Student: The target is a Gcn5-related N-acetyltransferase from Mycobacterium: MAGLIAAGRAWARFEHGQVIFKAEVGSQSPAVGQIQGVWVHPEWRGIGLGTAGTATLAAVIVGSGRIASLYVNSFNTVARAAYARVGFKEIGTFATVLLD

The starting nanobody, numbered sequentially along its chain, is: QVQLVESGGGLVQAGGSLRLSCAASRRLSDDSAYAWFRQAPGKEREFVAKIRWSDGSTTYGDSVKGRFTISRDKGKNTVYLQMDSLKPEDTAVYYCAAADIDFGSGPFGFEIYWGQGTQVTVSS

Predicted complex (target, then binder):
């Protein structure tokens, strides 16, 4: 059974008792929620779960009336392309802002 | 709802080969991936192999690398695990799993489906 934990700013997805995705939502300001600490279990990496989980969490942040932001390294072109497809707009090397 | 149905398990002598199949009840998204896991009695589940549906890229667990091959047939909506040079240590229930990435499916925009498992027994 898949489980979901939201404790404070931490979010996690369980599968058969194992955490397969987790992330945190930090606050950059009252108007901006920053997604950070994205982690995917090694056995599940390389198939897009991190990006999908991040995009879903961004939708939660935007749905609460905040702007979603995250950092992505410039060399991670796969992630940058996926976030752009979801609607994130890059505003610098280390930040992306999703506009609603 | 997606059902994954494994087939091809059975009893085989050490050094032999088996081919497992995993058929999905419907086509998953192109962003999906399939994996094989296995679990022997009294042991934790072990990753065996995975394949990304779109480009066919593969990853293998260290214990099976060079002996097992995962492949897919998009036309039949099926994933295969060719198991060669089998050892008694490969004895386990083998599970097919699929991760379907679809914004609207399950928490965090993906869903994971599991098959019921198929028994592979390698005798010495």
């Amino acid at each position: 059974m898949a489980g979901l934990i939201a404790a404070g700013r931490a979010w996690a997805r369980f599968e058969h008792g194992q955490v397969i995705f987790k992330a945190e939502v930090g606050s950059q300001s009252p108007a901006v929620g920053q997604i950070q600490g994205v982690w995917v279990h090694p056995e599940w990496r390389g198939i897009g779960l991190g990006t999908a989980g991040t995009a879903t969490l961004a939708a939660v942040i935007v749905g609460s009336g905040r702007i979603a932001s995250l950092y992505v390294n410039s060399f991670n072109t796969v992630a940058r392309a996926a976030y752009a497809r979801v609607g994130f707009k890059e505003i610098g090397t280390f930040a992306t802002v999703l506009l609603d | 709802q997606v059902q994954l149905v494994e087939s091809g398990g059975g009893l085989v002598q050490a050094g032999g080969s088996l081919r497992l199949s995993c058929a999905a009840s419907r086509r998953l998204s192109d962003d999906s991936a399939y994996a094989w896991f296995r679990q022997a009695p009294g042991k934790e589940r072990e990753f065996v192999a995975k394949i990304r549906w779109s480009d066919g890229s593969t990853t293998y667990g260290d214990s099976v690398k060079g002996r097992f091959t995962i492949s897919r047939d998009k036309g039949k909506n099926t994933v295969y695990l060719q198991m060669d040079s089998l050892k008694p240590e490969d004895t386990a229930v083998y599970y097919c799993a699929a991760a379907d990435i679809d914004f609207g499916s399950g928490p965090f925009g993906f869903e994971i489906y599991w098959g019921q498992g198929t028994q592979v027994t390698v005798s010495s």

Tutor: All structures and binding effects here are computed rather than measured, and may be mistaken.

Student: With the binder's CDR3 phenylalanine 103 changed to tyrosine, does it hold onto the target as well as before?

Tutor: Yes, about as well, by prediction. Phenylalanine rests against the target's helical Ala52; tyrosine keeps that contact and reaches Thr51, to no clear benefit. The starting design remains the parent sequence.

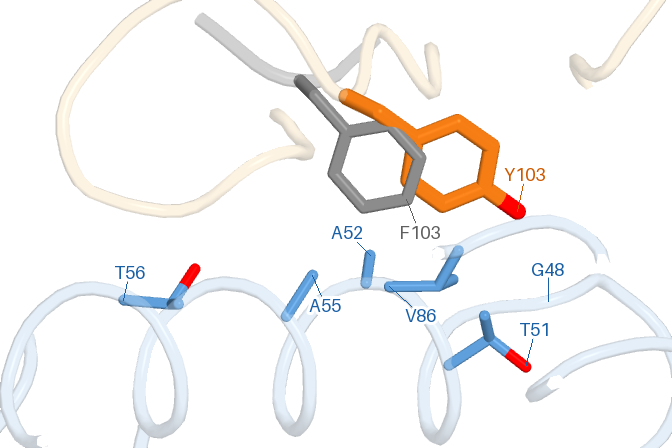
Phenylalanine 103 to tyrosine near target Thr51 and Ala52, with the old side chain gray, the new orange and target residues blue. Only one of the repeated predictions is pictured each time, with dashes for its possible hydrogen bonds; the text counts only contacts that most of the models share.

Student: Does pairing phenylalanine 103 to tyrosine with phenylalanine 108 to asparagine, also in CDR3, make it bind less well?

Tutor: No, predicted binding is similar. Asn108 gives up the ring's packing against target residues including Trp11 and Phe21, but keeps a backbone hydrogen bond to Thr56. Tyr103 now reaches the target's Ala82 and Arg85, perhaps compensating. Neither change is kept.

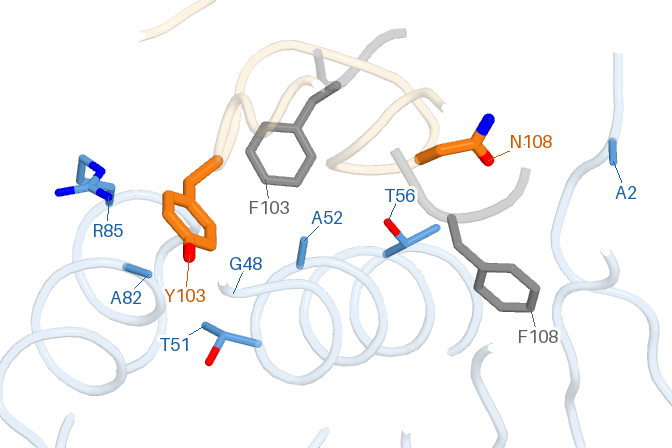
Phenylalanine 103 to tyrosine and phenylalanine 108 to asparagine, with target Ala52, Thr56, Ala82 and Arg85.

Student: Do arginine 52 to glutamate in CDR2, phenylalanine 103 to isoleucine and glycine 109 to arginine impair binding?

Tutor: Yes, binding is predicted to suffer, and the binder cannot be placed reliably. In the parent sequence, Arg52 hydrogen-bonds to the backbone of target Gly46, while Phe103 and Gly109 meet the target's helix. Charge reversal or crowding could be responsible, but the changes cannot be separated.

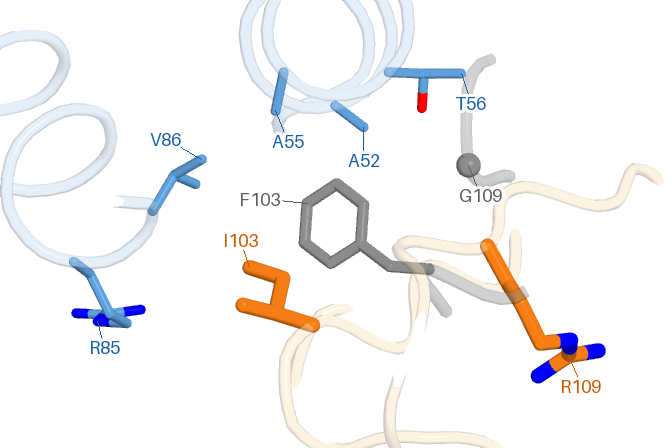
Phenylalanine 103 to isoleucine and glycine 109 to arginine, laid onto the parent sequence's pose near target Ala52 and Thr56.

Student: Would phenylalanine 110 to tyrosine, in CDR3, help or hurt the interaction?

Tutor: Hurt, the prediction says, leaving no dependable binding arrangement. Phe110 sits against the target's Arg13, Ile20 and Leu49. This largely greasy site may lack room, or a hydrogen-bond partner, for an added hydroxyl.

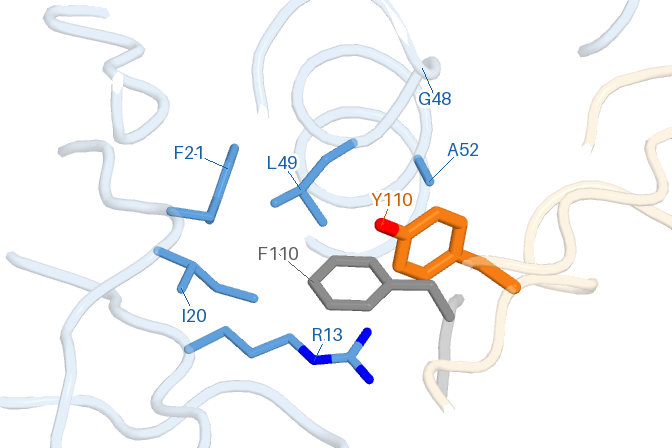
Phenylalanine 110 to tyrosine, with target Arg13, Ile20 and Leu49.

Student: With lysine 50 to glutamate in CDR2 and phenylalanine 103 to tryptophan, does it hold on as well as before?

Tutor: No, predicted binding is far weaker, and its placement is uncertain. Lys50 donates hydrogen bonds to the backbone of target Glu43 and Arg45. Glutamate cannot, and would bring negative charge near Glu43, though tryptophan's bulk beside target Ala52 may also matter.

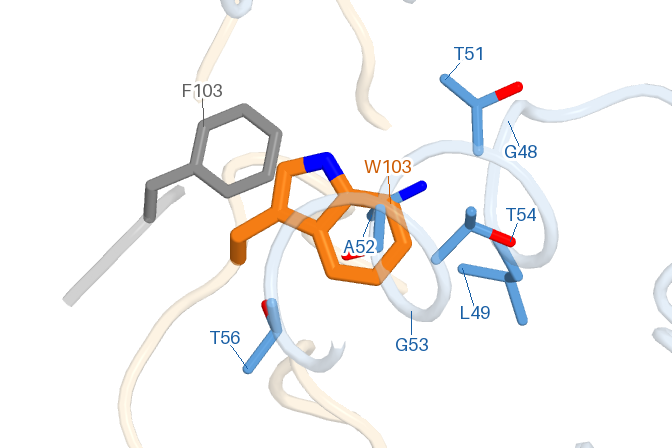
Phenylalanine 103 to tryptophan, laid onto the parent sequence's pose near target Thr51, Ala52 and Thr56.

Student: Does a variant with aspartate 31 to lysine in CDR1, phenylalanine 103 to tyrosine and glycine 109 to alanine bind less well?

Tutor: No, it is predicted to bind better, and becomes the parent sequence. Tyr103 hydrogen-bonds to the backbone of target Ala52 and spreads onto Thr51, Ala55, Ala82 and Val86. Ala109 adds a methyl against Ala52, while binder Phe108 loses contacts. Position 31 only grazes target Ile47, before and after. Tyrosine alone made little difference, so the gain seems to need at least one companion change.

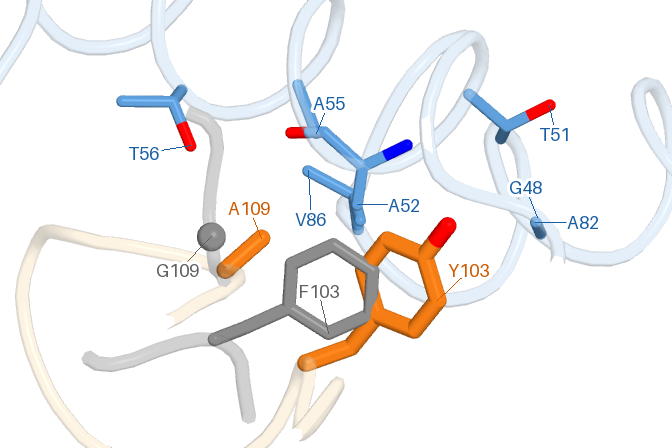
Phenylalanine 103 to tyrosine and glycine 109 to alanine, with the old binder laid onto the new pose near target Ala52, Ala55 and Val86.

Student: Does arginine 52 to lysine impair binding?

Tutor: No, predicted binding is left intact. Lysine loses the hydrogen bond to target Gly46 and merely brushes that residue and Ile47, so the bond seems dispensable. The parent sequence keeps arginine.

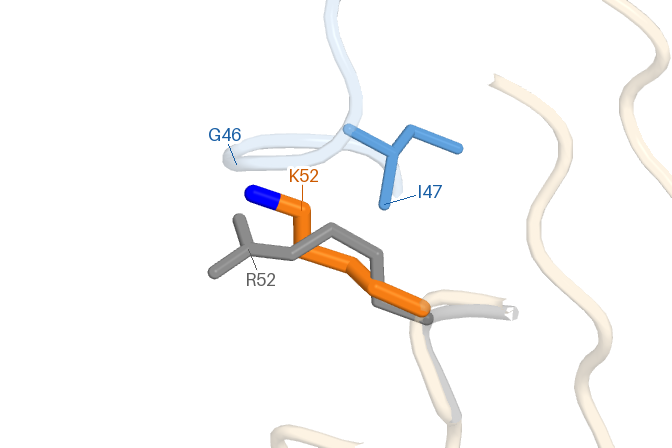
Arginine 52 to lysine, beside target Gly46 and Ile47.

Student: Would phenylalanine 108 to asparagine help or hurt now?

Tutor: Help, by prediction, so it joins the parent sequence. By now Phe108 packs only against target Thr56, which asparagine scarcely touches. Elsewhere, the binder's framework Arg45 gains a hydrogen bond to target His16. Perhaps removing an underused ring lets the binder settle better. The earlier variant with this change showed no gain, so context appears to matter.

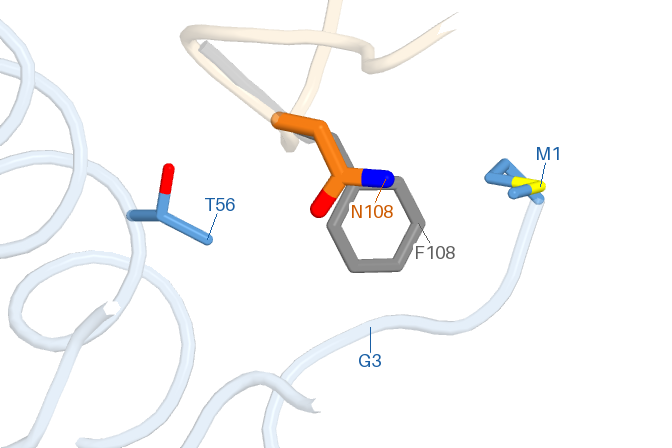
Phenylalanine 108 to asparagine, with target Met1, Gly3 and Thr56.

Student: With alanine 33 to isoleucine in CDR1, tyrosine 103 to phenylalanine and alanine 109 to glycine, does it hold on as well?

Tutor: No, it is expected to hold far less well, and no convincing complex emerges. The reversions remove the hydroxyl and methyl that meet target Ala52, while isoleucine may crowd target Ile47, where Ala33 rests. Any of these could contribute.

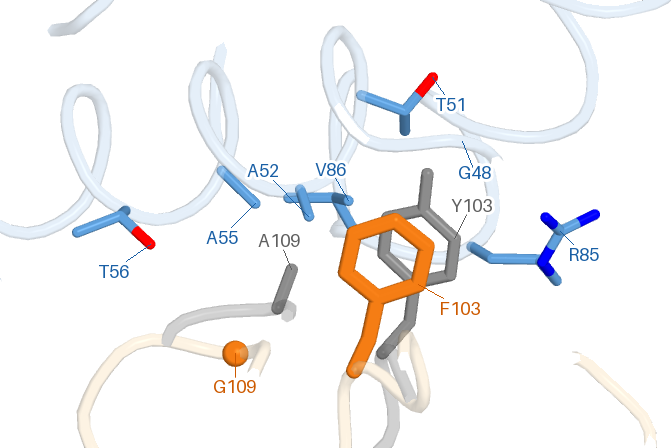
Tyrosine 103 to phenylalanine and alanine 109 to glycine, near target Ala52, Ala55 and Thr56.

Student: Does a variant with serine 54 to aspartate in CDR2, asparagine 108 to tyrosine and alanine 109 to glycine bind less well?

Tutor: Yes, less well, as modelled. Position 54 makes no lasting contact either way. Tyr108 gains packing on the target's Leu4, Ala12 and Arg13, but Gly109 loses its packing on Ala52, and binder Arg52 and Tyr103 lose hydrogen bonds. Binder Glu111 also nears the like-charged target Glu15. New contacts in one place may cost better ones elsewhere.

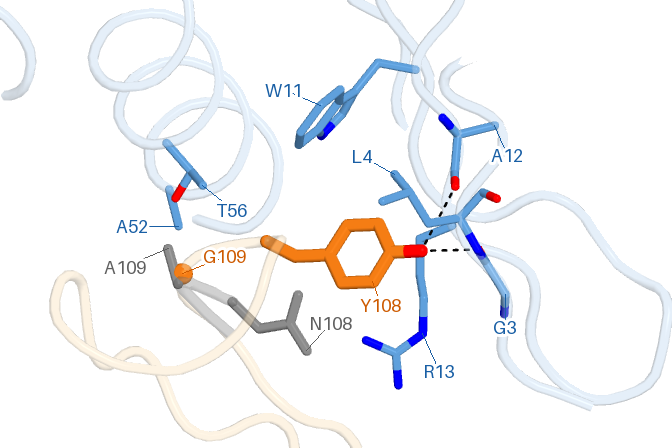
Asparagine 108 to tyrosine and alanine 109 to glycine, with the old binder laid onto the new pose near target Leu4, Arg13 and Ala52.

Student: Do alanine 99 to glycine, glycine 104 to tyrosine and phenylalanine 110 to histidine, all in CDR3, impair binding?

Tutor: Yes, severely in the prediction, with no trustworthy placement. Ala99 only skims the target and Gly104 has no steady contact, but Phe110 lies against its Arg13, Leu49, Ala52 and Gly53. A more polar ring there is a plausible culprit, as with tyrosine, although the other changes could distort the loop.

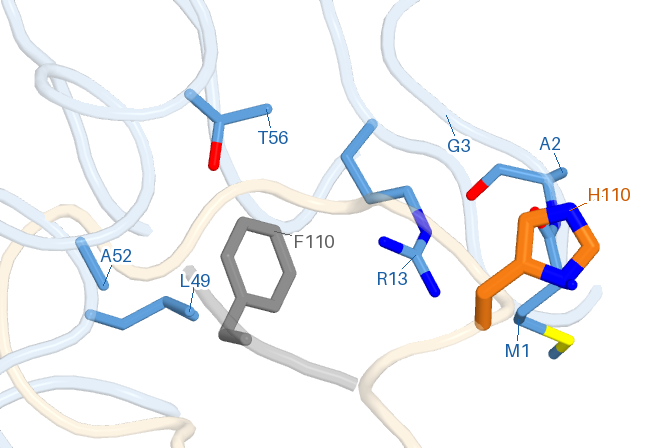
Phenylalanine 110 to histidine, laid onto the parent sequence's pose near target Arg13, Leu49 and Ala52.

Student: Would lysine 50 to arginine, with proline 107 to valine and glutamate 111 to aspartate in CDR3, help or hurt?

Tutor: Hurt, according to the prediction. Arg50 preserves the hydrogen bonds to the target's Glu43 and Arg45 backbone, and Val107 packs more closely on Ala59. The shorter Asp111 loses glutamate's faint contact with target Met1 and Arg13, and Tyr103 shifts its hydrogen bond from Ala52 to Gly48. That suggests a disturbed CDR3, without singling out a change.

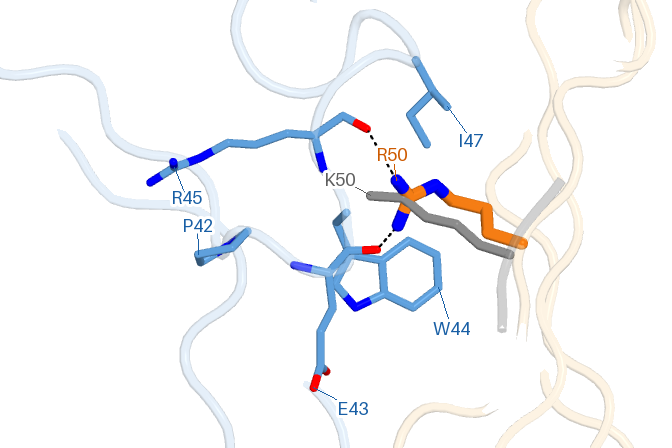
Lysine 50 to arginine, beside target Glu43, Trp44 and Arg45.

Student: With tyrosine 103 to aspartate, does it still hold on as well?

Tutor: No, predicted binding drops sharply. Tyrosine's hydrogen bond and its packing across the target's Ala52, Ala55, Ala82 and Val86 vanish, leaving aspartate just brushing Arg85. A short, charged side chain apparently cannot cover this nonpolar patch, even with an opposite charge nearby.

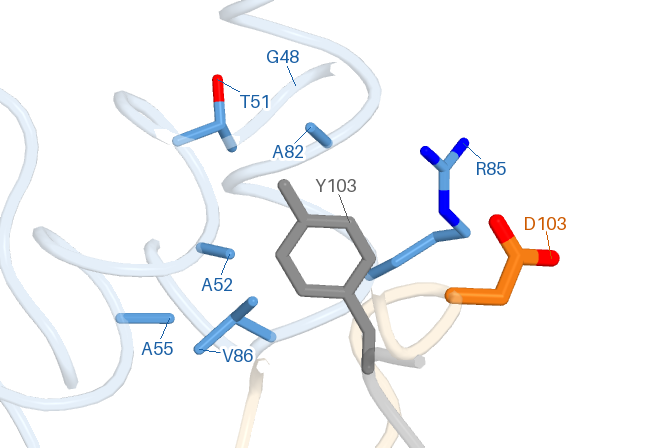
Tyrosine 103 to aspartate, with target Ala52, Ala55, Ala82, Arg85 and Val86.

Student: Does a variant with asparagine 108 to lysine, alanine 109 to glycine and isoleucine 112 to leucine bind less well?

Tutor: Yes, much less well by prediction, and its position on the target is unclear. Lysine adds charge near target Thr56, glycine removes the methyl against Ala52, and leucine reshapes a CDR3 side chain fitted against Glu15, Ile20 and Trp44. Every return to Gly109 so far has fared worse, but always alongside other changes.

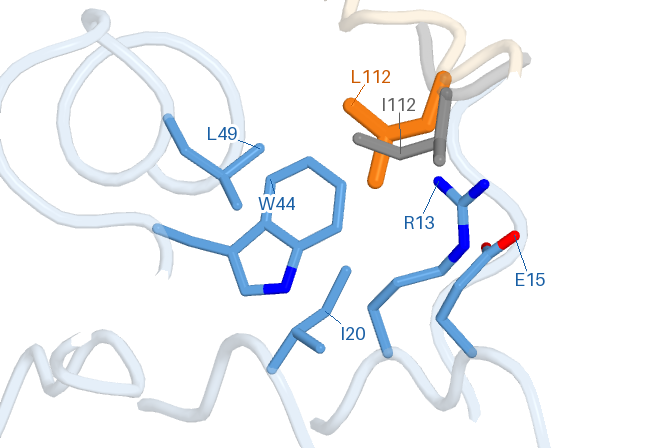
Isoleucine 112 to leucine, with target Glu15, Ile20 and Trp44.

Student: Do lysine 31 to methionine, lysine 50 to arginine and alanine 109 to glutamine impair binding?

Tutor: No, computed binding is about the same. Met31, like lysine, only grazes target Ile47. Arg50 keeps the hydrogen bonds and leans on target Trp44, while Gln109 extends from Ala52 to Ala55 and Thr56. These positions seem to allow some latitude, but the parent sequence stays.

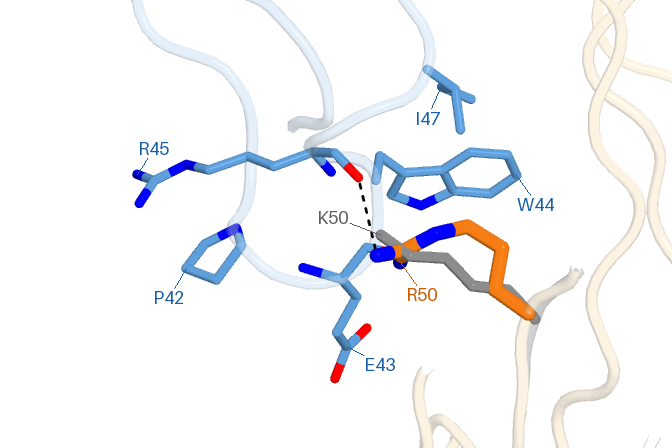
Lysine 50 to arginine, with target Glu43, Trp44, Arg45 and Ile47.

Student: Would arginine 52 to tryptophan help or hurt?

Tutor: Hurt badly, the prediction says. Tryptophan still hydrogen-bonds to target Gly46 and adds packing there and on Ile47, while binder Trp114 loses its hydrogen bond to target His16. These contacts hardly explain so large a drop. Since lysine is tolerated, positive charge or flexibility may matter here.

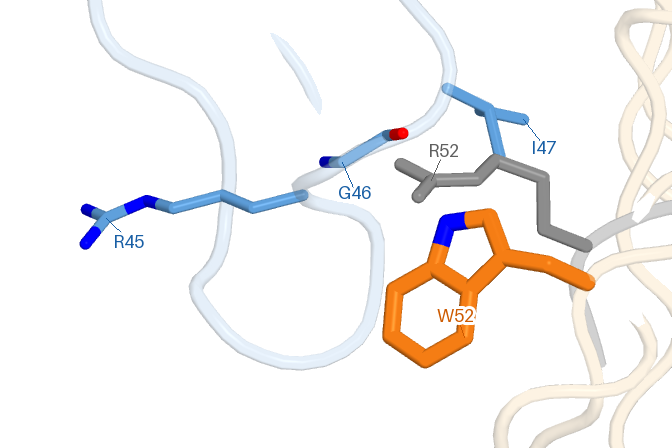
Arginine 52 to tryptophan, beside target Arg45, Gly46 and Ile47.

Student: With serine 29 to threonine in CDR1 and alanine 99 to valine, does it hold on as well as before?

Tutor: Yes, and even better by prediction, so both enter the parent sequence. Valine packs against the target's Trp44 and Ile47, which alanine hardly reaches. Position 29 has no steady contact either way, so filling that hydrophobic gap is the likelier cause, though valine is not tested alone.

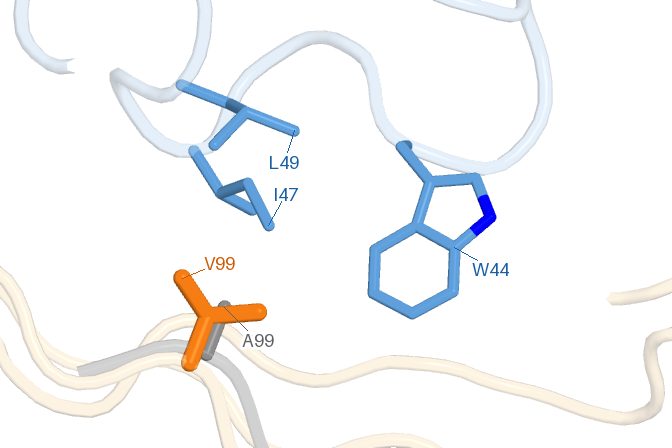
Alanine 99 to valine, with target Trp44, Ile47 and Leu49.

Student: Does a variant with arginine 52 to lysine and serine 57 to glycine, both in CDR2, bind less well?

Tutor: No, about equally well, as modelled. Lysine again gives up the hydrogen bond to target Gly46, while binder Lys50 and Tyr103 pick up some packing. Neither residue at 57 makes lasting contact. The changes are not kept.

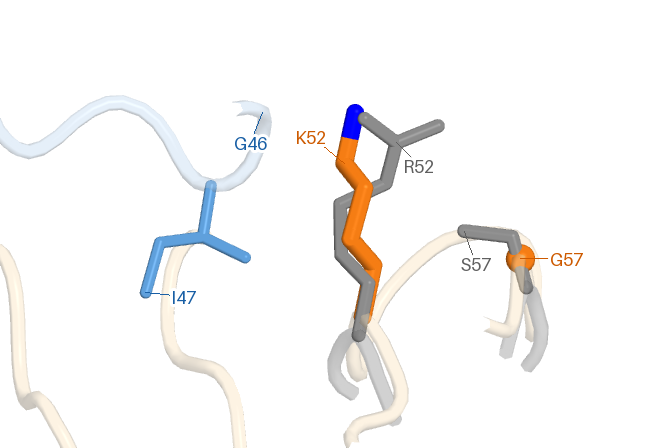
Arginine 52 to lysine and serine 57 to glycine, with target Gly46 and Ile47.

Student: Do serine 54 to isoleucine and, in CDR3, serine 105 to asparagine impair binding?

Tutor: No, predicted binding is essentially unchanged. Neither position engages the target steadily, before or after, which probably explains the tolerance, although binder Arg52 loses its hydrogen bond to target Gly46. The parent sequence stands.

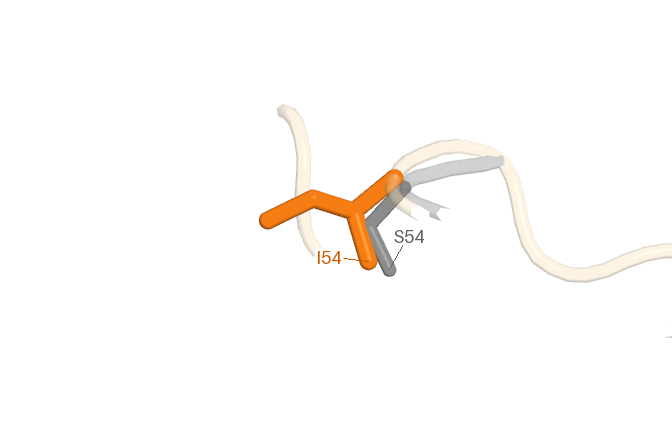
Serine 54 to isoleucine, with no target residue close enough to be drawn.

Student: Which design is best overall?

Tutor: The one carrying Thr29, Lys31, Val99, Tyr103, Asn108 and Ala109: QVQLVESGGGLVQAGGSLRLSCAASRRLTDKSAYAWFRQAPGKEREFVAKIRWSDGSTTYGDSVKGRFTISRDKGKNTVYLQMDSLKPEDTAVYYCAAVDIDYGSGPNAFEIYWGQGTQVTVSS

It is predicted to bind far better than the start, with moderate confidence in its interface.

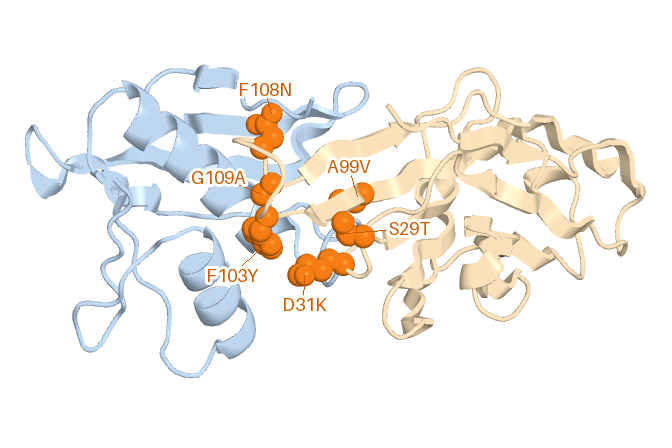
The final complex, with the target pale blue, the binder pale orange and side chains differing from the start as orange spheres.

Student: What does this target want from a binder?

Tutor: The predictions favor close nonpolar packing supported by hydrogen bonds to the target's backbone. Around target Ala52, they favor the binder's tyrosine at 103, phenylalanine at 110 and alanine at 109, where glutamine also seems acceptable. With those in place, asparagine does better than phenylalanine at 108.

The target's loop from Glu43 to Ile47 appears to suit valine at binder position 99 and lysine or arginine at 50 and 52. The binder's Phe37, Ile112 and Trp114 surround target Trp44, and its Glu111 forms a salt bridge with target Arg13, though none of these is tested alone.

The predictions argue against aspartate at 103, tyrosine at 110 and tryptophan at 52. Less certainly, because they come with other changes, they disfavor glutamate at 50 or 52, histidine at 110 and a return to glycine at 109.